Target, a nucleotidyltransferase domain-containing protein from Cytophagales: METTYQPKALSPDQLQALSQEVKQALTELYGERLAQVVLYGSYARGDFRAESDIDYMVILNDTEVKSANEIRYMIDAVYDLSEKHTTLISVKPTSLKKYLQSDLFLYQDVRREGKVV

Starting antibody Fv: VH: EVQLVQSGAEVKKPGASVKVSCKASGYTVLFADIHWVRQAPGQGLEWIGGIDLFKLKPKYRQKFQGRVTMTADTSTSTVYMELSSLRSEDTAVYYCARTKFSGLLPIITIKDIVWGQGTLVTVSS VL: DVQVTQSPSSLSASVGDRVTITCRSSQSALDEFEIIRLSWYLHKPGKAPQLLIYEADFRKSGVPDRFSGSGSGTDFTLTISSLQPEDFATYYCMQIRDGRLTFGQGTKVEIK

Predicted structure:
């Protein structure tokens, strides 16, 4: 019986299972609009902590992506997965063009360190 | 379908403390913030503070820093707000409110905010 | 330190009137995800606050069409297109910034 919650990091197997469920949920929401899902941040680098969120870049085939609109569209599914896996999921929607071509440090780091799901 | 049920009305003397509870019915509140908001007679709504239920980390309005403590018992889905060194100005109805998603990312979604019924705290000699 | 100011502080109106309430913030309500963290509430004595509008212009499910919100940046407006008897209440805007909630001082809408 669990009586007290404390943050706990995901094992590699738990992370893999979560990543597949995230990909599946986003595939159901987006269909052909979904280009890629890329794990990035501390879980991609391996320097995560127990309270770290799990970062996914949600890459869409749309020419232009408005982050606020896409977050509103996916947030309920993301919340449900966070509850199921007892972890905090963070999402960053972007266009395929921006993911491939942006010079901003975030996108450079994701291209270098990210892991395609 | 989340419902927040608060503890009953309290009458306290100046200098005492009060601890108000806020219990979520239904499922866990782990991926949420619980906020406390009060309204004194003739006054507007005033945010007191909130607690991030994933990190178990509170934030308080500066005005209340040092007199307020917010804690959570996740096993009973209950959050507590304790206000010490009570003054007559602390007479108010105290509300808890839950917003989905806590922490830095993703964004707190206000559309699903749920309020408790309110708890009247009266501070009089 | 976010400061949120509503105008007017109170107003008198008749059933059927168009009512406009403004909200100005000392800091932009746009967050790092390009979401506008500004919402509007109705509050009546003895009841919990009721969400009307979130993200500046999205109507909460079940809220009548006569309520609408607009604005961006630091300036926001709540409009009630045709005031009904149940709309006499105090209205608040609220901004979220850095996990902190800041309410405006309120606008009391009174009959006549």
């Amino acid at each position: 019986m669990e009586t007290t919650y404390q943050p706990k990091a995901l094992s590699p197997d738990q992370l893999q299972a979560l990543s597949q469920e995230v990909k599946q949920a986003l595939t159901e929401l987006y269909g052909e609009r979904l280009a890629q899902v890329v794990l990035y941040g501390s879980y991609a680098r391996g320097d995560f902590r127990a309270e770290s969120d799990i970062d996914y870049m949600v890459i869409l085939n749309d020419t232009e992506v408005k982050s606020a609109n896409e977050i509103r569209y996916m947030i309920d599914a993301v919340y449900d997965l966070s509850e199921k896996h007892t972890t905090l999921i963070s999402v960053k929607p972007t266009s395929l063009k921006k993911y491939l071509q942006s010079d901003l440090f975030l996108y450079q780091d994701v291209r270098r360190e990210g892991k395609v799901v | 379908e989340v419902q927040l049920v608060q503890s009953g009305a309290e009458v306290k003397k100046p200098g005492a403390s009060v601890k108000v509870s806020c219990k979520a019915s239904g499922y866990t509140v782990l991926f949420a913030d619980i906020h406390w908001v009060r309204q004194a007679p003739g006054q507007g709504l005033e945010w007191i503070g909130g607690i991030d239920l994933f990190k178990l980390k509170p934030k308080y309005r500066q005005k209340f820093q040092g007199r307020v403590t917010m804690t959570a018992d996740t096993s009973t889905s209950t959050v507590y707000m304790e206000l010490s060194s009570l003054r007559s100005e602390d007479t108010a109805v105290y509300y808890c409110a839950r917003t989905k998603f806590s922490g830095l990312l993703p964004i707190i979604t206000i559309k699903d905010i749920v309020w408790g019924q309110g708890t009247l705290v009266t501070v009089s000699s | 330190d976010v400061q949120v100011t509503q105008s007017p502080s109170s107003l008198s109106a008749s059933v059927g009137d168009r009512v406009t309430i403004t909200c100005r913030s000392s800091q932009s309500a746009l967050d790092e995800f390009e979401i506008i963290r500004l919402s509007w509430y109705l509050h009546k004595p003895g009841k919990a606050p009721q969400l009307l509008i979130y993200e500046a212009d999205f109507r909460k499910s079940g809220v009548p069409d006569r309520f609408s919100g607009s604005g961006s940046g630091t300036d926001f407006t709540l409009t009630i297109s045709s005031l009904q008897p149940e709309d006499f209440a105090t209205y608040y805007c609220m901004q979220i910034r850095d996990g902190r909630l800041t309410f405006g001082q309120g606008t009391k809408v009174e009959i006549k």

The site combines a helical stretch of the target (Ala68, Ile71, Arg72, Ile75, Asp76, Val78, Tyr79, Ser82, Glu83), a strand around Leu88, and loop residues Tyr5, Glu51, Thr86 and Thr87. Antibody residues carry VH or VL and are numbered sequentially along each chain; residues without either label belong to the target. All structures and binding changes come from a model's assessment of each interface, and none is measured.

The first variant puts tyrosine in place of VH Phe54 in CDR-H2 and isoleucine in place of VH Phe101 in CDR-H3. The former touches target Tyr5, Glu51, Thr87 and Leu88, the latter Ile75, Val78, Tyr79 and Leu88. Predicted binding is reduced, and the starting design remains the current lead. The pose shifts, the tyrosine keeps only its packing against Tyr5 and Leu88, and the isoleucine just grazes Tyr79. Lost packing is a plausible cause, though neither substitution can be singled out.

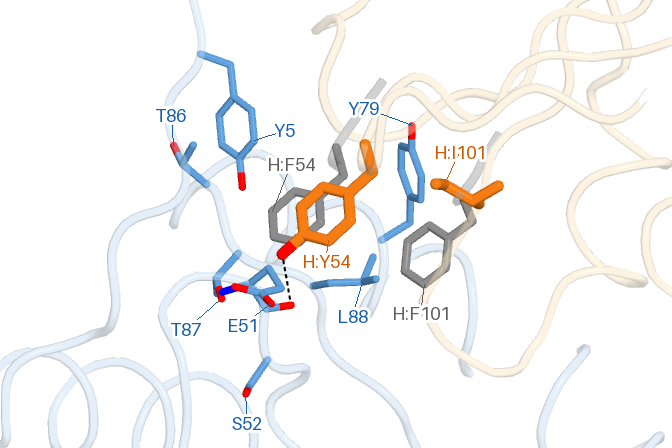
Tyrosine in place of VH Phe54 and isoleucine in place of VH Phe101, with old side chains gray, new ones orange, and target residues including Tyr5, Tyr79 and Leu88 blue. Here and below, any dashes link polar atoms that lie close in one sampled model; the text goes by what most predictions agree on, which may be fewer bonds.

Next, CDR-H3 takes tyrosine in place of VH Lys100, which rests on target Tyr79, and lysine in place of VH Asp112, which sits near the like-charged Asp76. The pair is computed to be unfavorable and is dropped. The tyrosine still meets Tyr79 and the new lysine forms a salt bridge with Asp76, but VH Phe31 loses its backbone hydrogen bond to Tyr79, which may offset the better charge pairing.

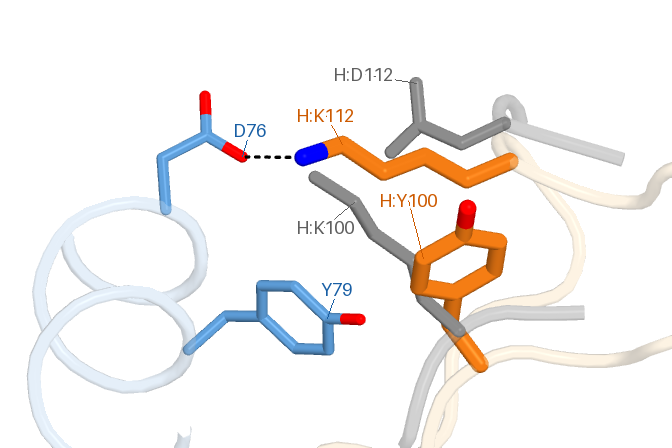
Tyrosine in place of VH Lys100 and lysine in place of VH Asp112, beside target Asp76 and Tyr79.

In CDR-H1, leucine goes in place of VH Phe31, which contacts target Tyr79, Ser82, Glu83, Thr86 and Thr87. Predicted binding is improved, making this the current lead. Leucine keeps the backbone hydrogen bond to Tyr79 and exchanges the two threonine contacts for Leu88. A smaller aliphatic side chain may settle against that hydrophobic residue more readily than the ring does.

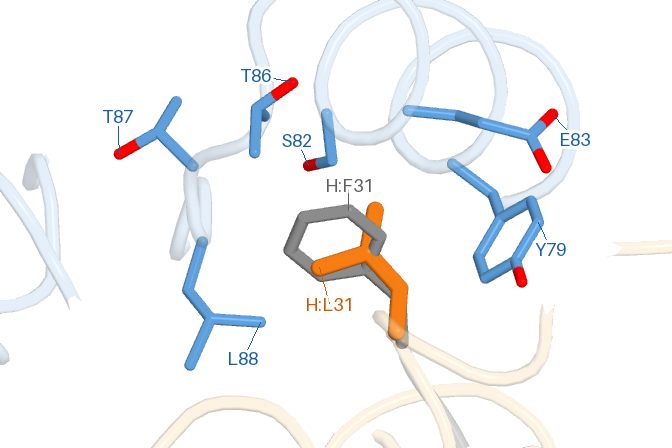
Leucine in place of VH Phe31, among target Tyr79, Ser82, Glu83 and Leu88.

Glycine in place of VH Leu56, a CDR-H2 contact of target Tyr5, comes with glutamine in place of VH Phe101, now lying against Ile75, Val78 and Tyr79. Predicted binding is essentially unchanged, so the current lead stays. Both new residues make only glancing contact, while VH Phe54 trades its backbone hydrogen bond to Tyr5 for packing against Tyr5 and Pro7, perhaps compensating.

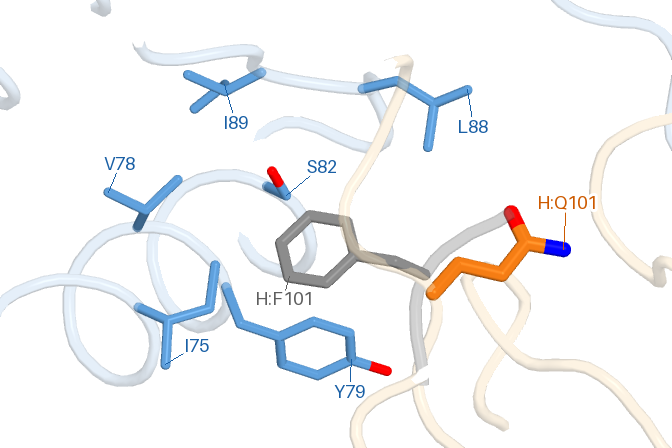
Glutamine in place of VH Phe101, near target Ile75, Val78, Tyr79 and Leu88.

The next variant has isoleucine in place of VH Leu31, whose neighbors are target Tyr79, Ser82, Glu83 and Leu88. It is expected to enhance affinity and becomes the current lead. Isoleucine holds those contacts and the backbone hydrogen bond while adding Thr86 and Thr87. Branching close to the backbone appears to suit this junction of helix, loop and strand.

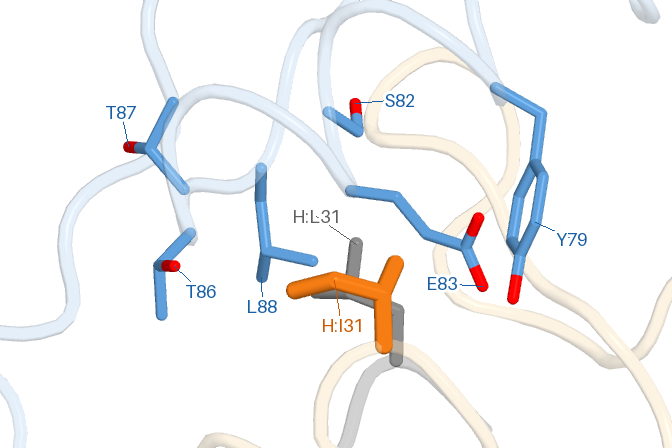
Isoleucine in place of VH Leu31, with target Tyr79, Thr86, Thr87 and Leu88.

Lysine then goes in place of VH Ile31, within that same cluster between target Tyr79 and Leu88. Predicted binding is sharply reduced, and isoleucine stays. The backbone hydrogen bond survives, but packing against Tyr79, Thr87 and Leu88 disappears, and VH Leu30 leaves Tyr5. A flexible, charged chain is probably a poor match for this partly hydrophobic surface.

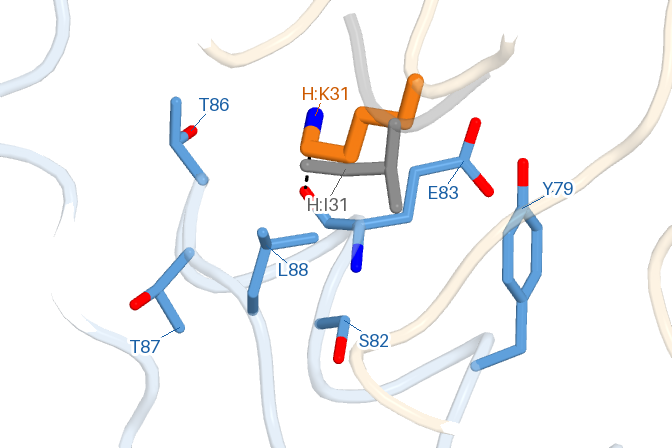
Lysine in place of VH Ile31, with target Tyr79, Ser82, Glu83 and Thr86.

In CDR-L2, isoleucine is tried in place of VL Phe58, which leans on target Arg72. Computed binding is about the same, and the substitution is not kept. Isoleucine also rests against Arg72, suggesting that this contact does not require an aromatic ring.

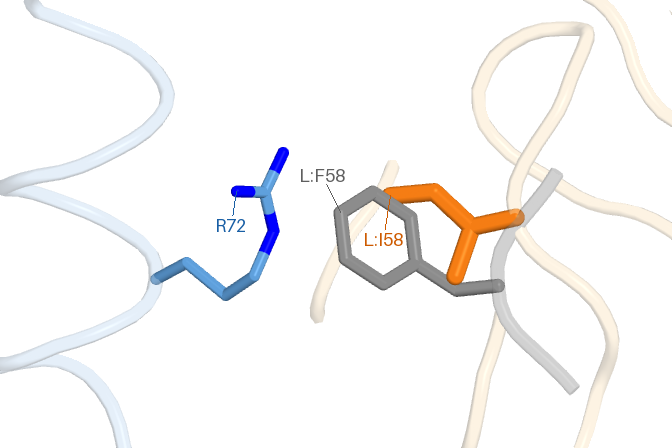
Isoleucine in place of VL Phe58, next to target Arg72.

Isoleucine in place of VH Leu30, which touches target Tyr5, is paired with arginine in place of VH Lys55, which touches Glu51. The combination is computed to be favorable, and both enter the current lead. VH Ile30 stays on Tyr5, VH Arg55 adds a hydrogen bond to the Glu51 backbone, and VH Ile107 gains contact with Ile75. Arginine's extra hydrogen-bond donors may help, although the two substitutions are not tested apart.

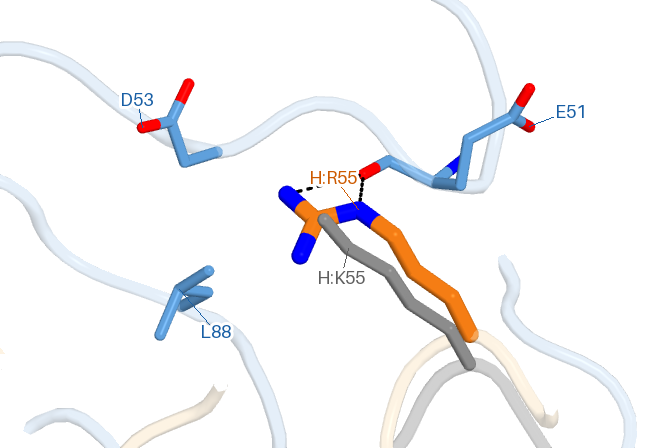
Arginine in place of VH Lys55, near target Glu51, Asp53 and Leu88.

The following variant carries leucine in place of VH Ser102 in CDR-H3 and glycine in place of VL Glu34 in CDR-L1. The old residues only brush target Leu88 and Ala68, respectively. This is expected to reduce affinity and is set aside. The leucine reaches Val78 and Ile89, and the glycine still skims Ala68. However, VH Ile31 and VH Phe54 both lose Thr87, and the latter loses its hydrogen bond to Tyr5. The added bulk may unsettle neighboring contacts.

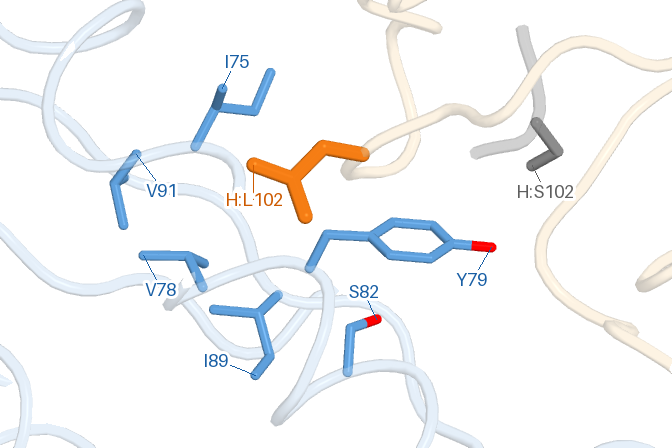
Leucine in place of VH Ser102, with the old binder overlaid on the new pose, near target Val78 and Ile89.

Serine goes in place of VH Arg55, the partner of target Glu51, and glycine in place of VL Phe33, which covers Ile71 and Lys92 from CDR-L1. Predicted binding is reduced, so neither is retained. Both small residues make only faint contact and the pose shifts. New hydrogen bonds to Glu83 and Ile89 apparently fail to make up for the two large side chains and the packing lost at Glu51 and Thr87.

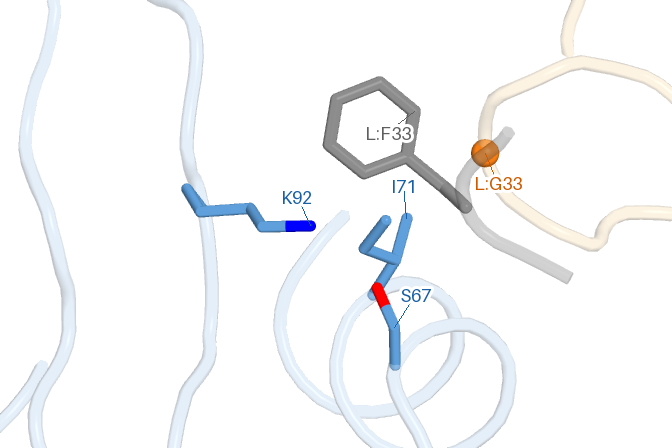
Glycine in place of VL Phe33, beside target Ser67, Ile71 and Lys92.

Glycine in place of VL Glu34, at the fringe of target Ala68, now appears alone. Predicted binding is about level, and the current lead stands. The glycine remains marginal, while VL Phe33 gains a backbone-to-backbone hydrogen bond with Ala68 and loses Lys92. This points to VH Leu102, alone or in combination, as the likelier liability in the earlier pair.

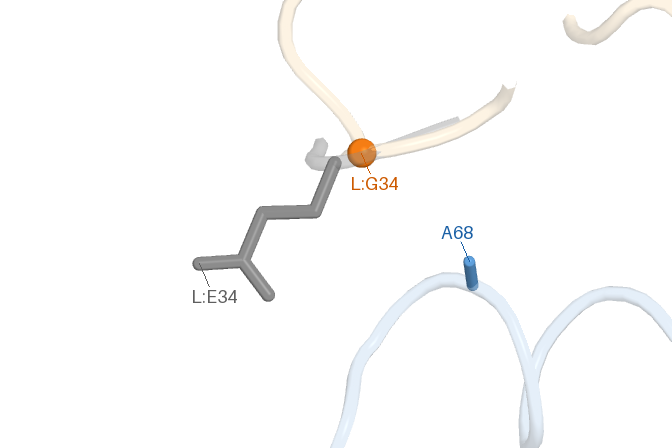
Glycine in place of VL Glu34, near target Ala68.

Arginine is next put in place of VH Lys100, which lies against target Tyr79. The change is computed to be roughly neutral and is not adopted. Arginine keeps Tyr79 and adds a salt bridge with Asp76, while VH Ile107 loses Ile75. Since VH Lys111 already pairs with Asp76, a second positive charge may add little.

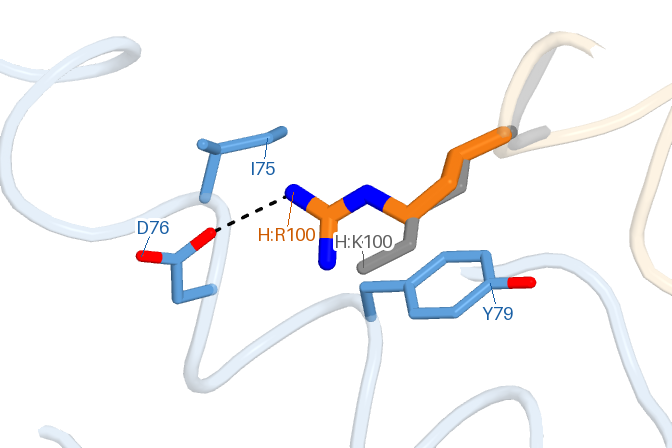
Arginine in place of VH Lys100, with target Ile75, Asp76 and Tyr79.

Another variant has phenylalanine in place of VH Ile31, currently touching target Tyr79, Ser82, Thr86, Thr87 and Leu88, and aspartate in place of VH Leu105, a CDR-H3 residue that grazes Asp53 and Ser90. It is computed to be strongly unfavorable and is discarded. The pose shifts, the ring lacks packing against Tyr79 and Ser82, and the aspartate lies near Asp53. Poorer fit and charge repulsion may both contribute, despite a new salt bridge between VH Arg55 and Asp53.

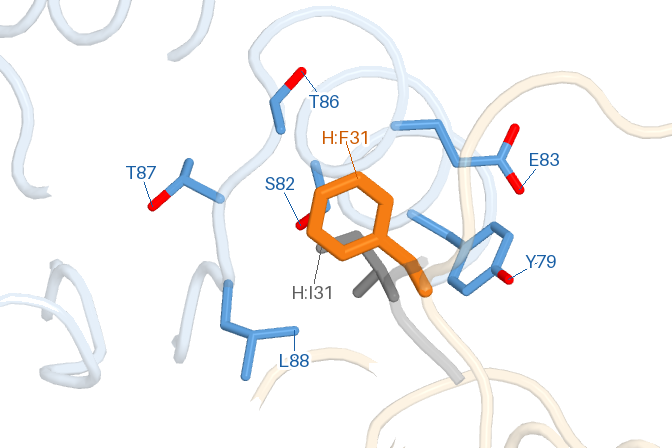
Phenylalanine in place of VH Ile31, among target Tyr79, Ser82, Glu83 and Leu88.

Leucine in place of VH Ile31 follows as a single substitution, starting from the same contacts. Predicted binding is reduced, and isoleucine is kept. Leucine touches target Ser82, Glu83, Thr87 and Leu88 but loses Thr86 and both the packing and the hydrogen bond at Tyr79. As in the earlier comparison of these isomers, shape seems to matter beyond hydrophobicity.

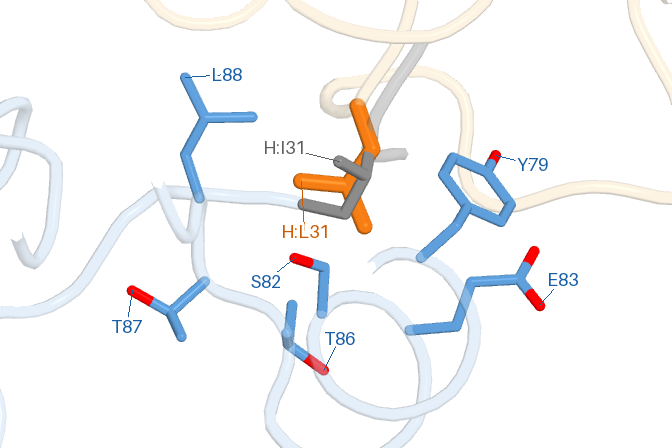
Leucine in place of VH Ile31, with target Tyr79, Thr86, Thr87 and Leu88.

Glutamine in place of VH Phe101, which spans target Ile75, Val78 and Tyr79, is combined with leucine in place of VH Asp112, near Asp76. The pair is expected to reduce affinity and is not carried forward. Glutamine holds only Tyr79, leucine finds no stable partner, VH Ile107 leaves Ile75, and VH Lys111 loses its salt bridge to Asp76. The same glutamine is tolerated in an earlier pairing, so loss of the ring may not be the whole explanation.

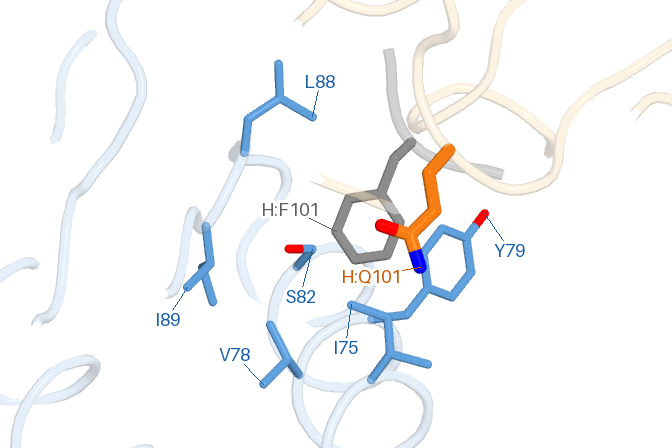
Glutamine in place of VH Phe101, beside target Ile75, Val78 and Tyr79.

The best design overall has isoleucine in place of both VH Leu30 and VH Phe31, and arginine in place of VH Lys55. Its predicted binding is greatly improved over the start, and its interface is modelled with confidence.

Final design: VH: EVQLVQSGAEVKKPGASVKVSCKASGYTVIIADIHWVRQAPGQGLEWIGGIDLFRLKPKYRQKFQGRVTMTADTSTSTVYMELSSLRSEDTAVYYCARTKFSGLLPIITIKDIVWGQGTLVTVSS VL: DVQVTQSPSSLSASVGDRVTITCRSSQSALDEFEIIRLSWYLHKPGKAPQLLIYEADFRKSGVPDRFSGSGSGTDFTLTISSLQPEDFATYYCMQIRDGRLTFGQGTKVEIK

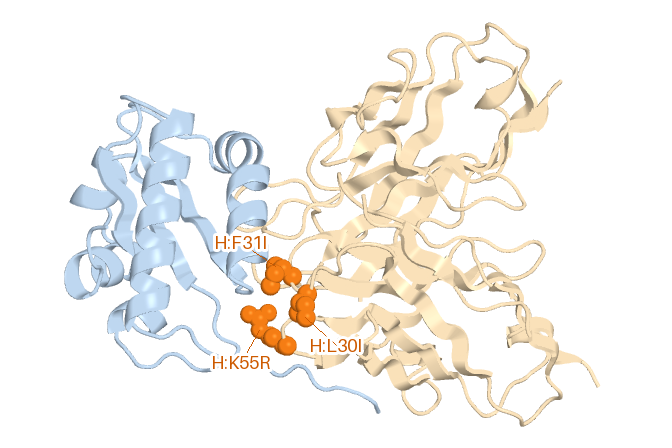
The final complex, with the target pale blue, the binder pale orange, and side chains that differ from the start as orange spheres.

The predictions most clearly favor a compact, beta-branched hydrophobic residue at VH 31, where isoleucine spans target Tyr79, Ser82, Thr86, Thr87 and Leu88 and hydrogen-bonds to Tyr79 through its backbone. They also favor VH Ile30 on Tyr5 together with VH Arg55 at Glu51. Aromatic packing comes from VH Phe54 by Leu88, VH Phe101 along the helix and VL Phe33 on Ile71, though none is tested alone. VH Lys111 and VL Glu55 supply opposite charges for Asp76 and Arg72, and VL 58 accepts either phenylalanine or isoleucine.

The predictions argue against lysine at VH 31 and, less certainly because the substitutions come in pairs, against bulk at VH 102, an acid at VH 105 near Asp53, or trimming VH Arg55 and VL Phe33 together. No variant that adds a salt bridge to Asp76 or removes the like charge beside it brings a predicted gain, so this site appears to reward close-fitting shape more than extra charge pairs.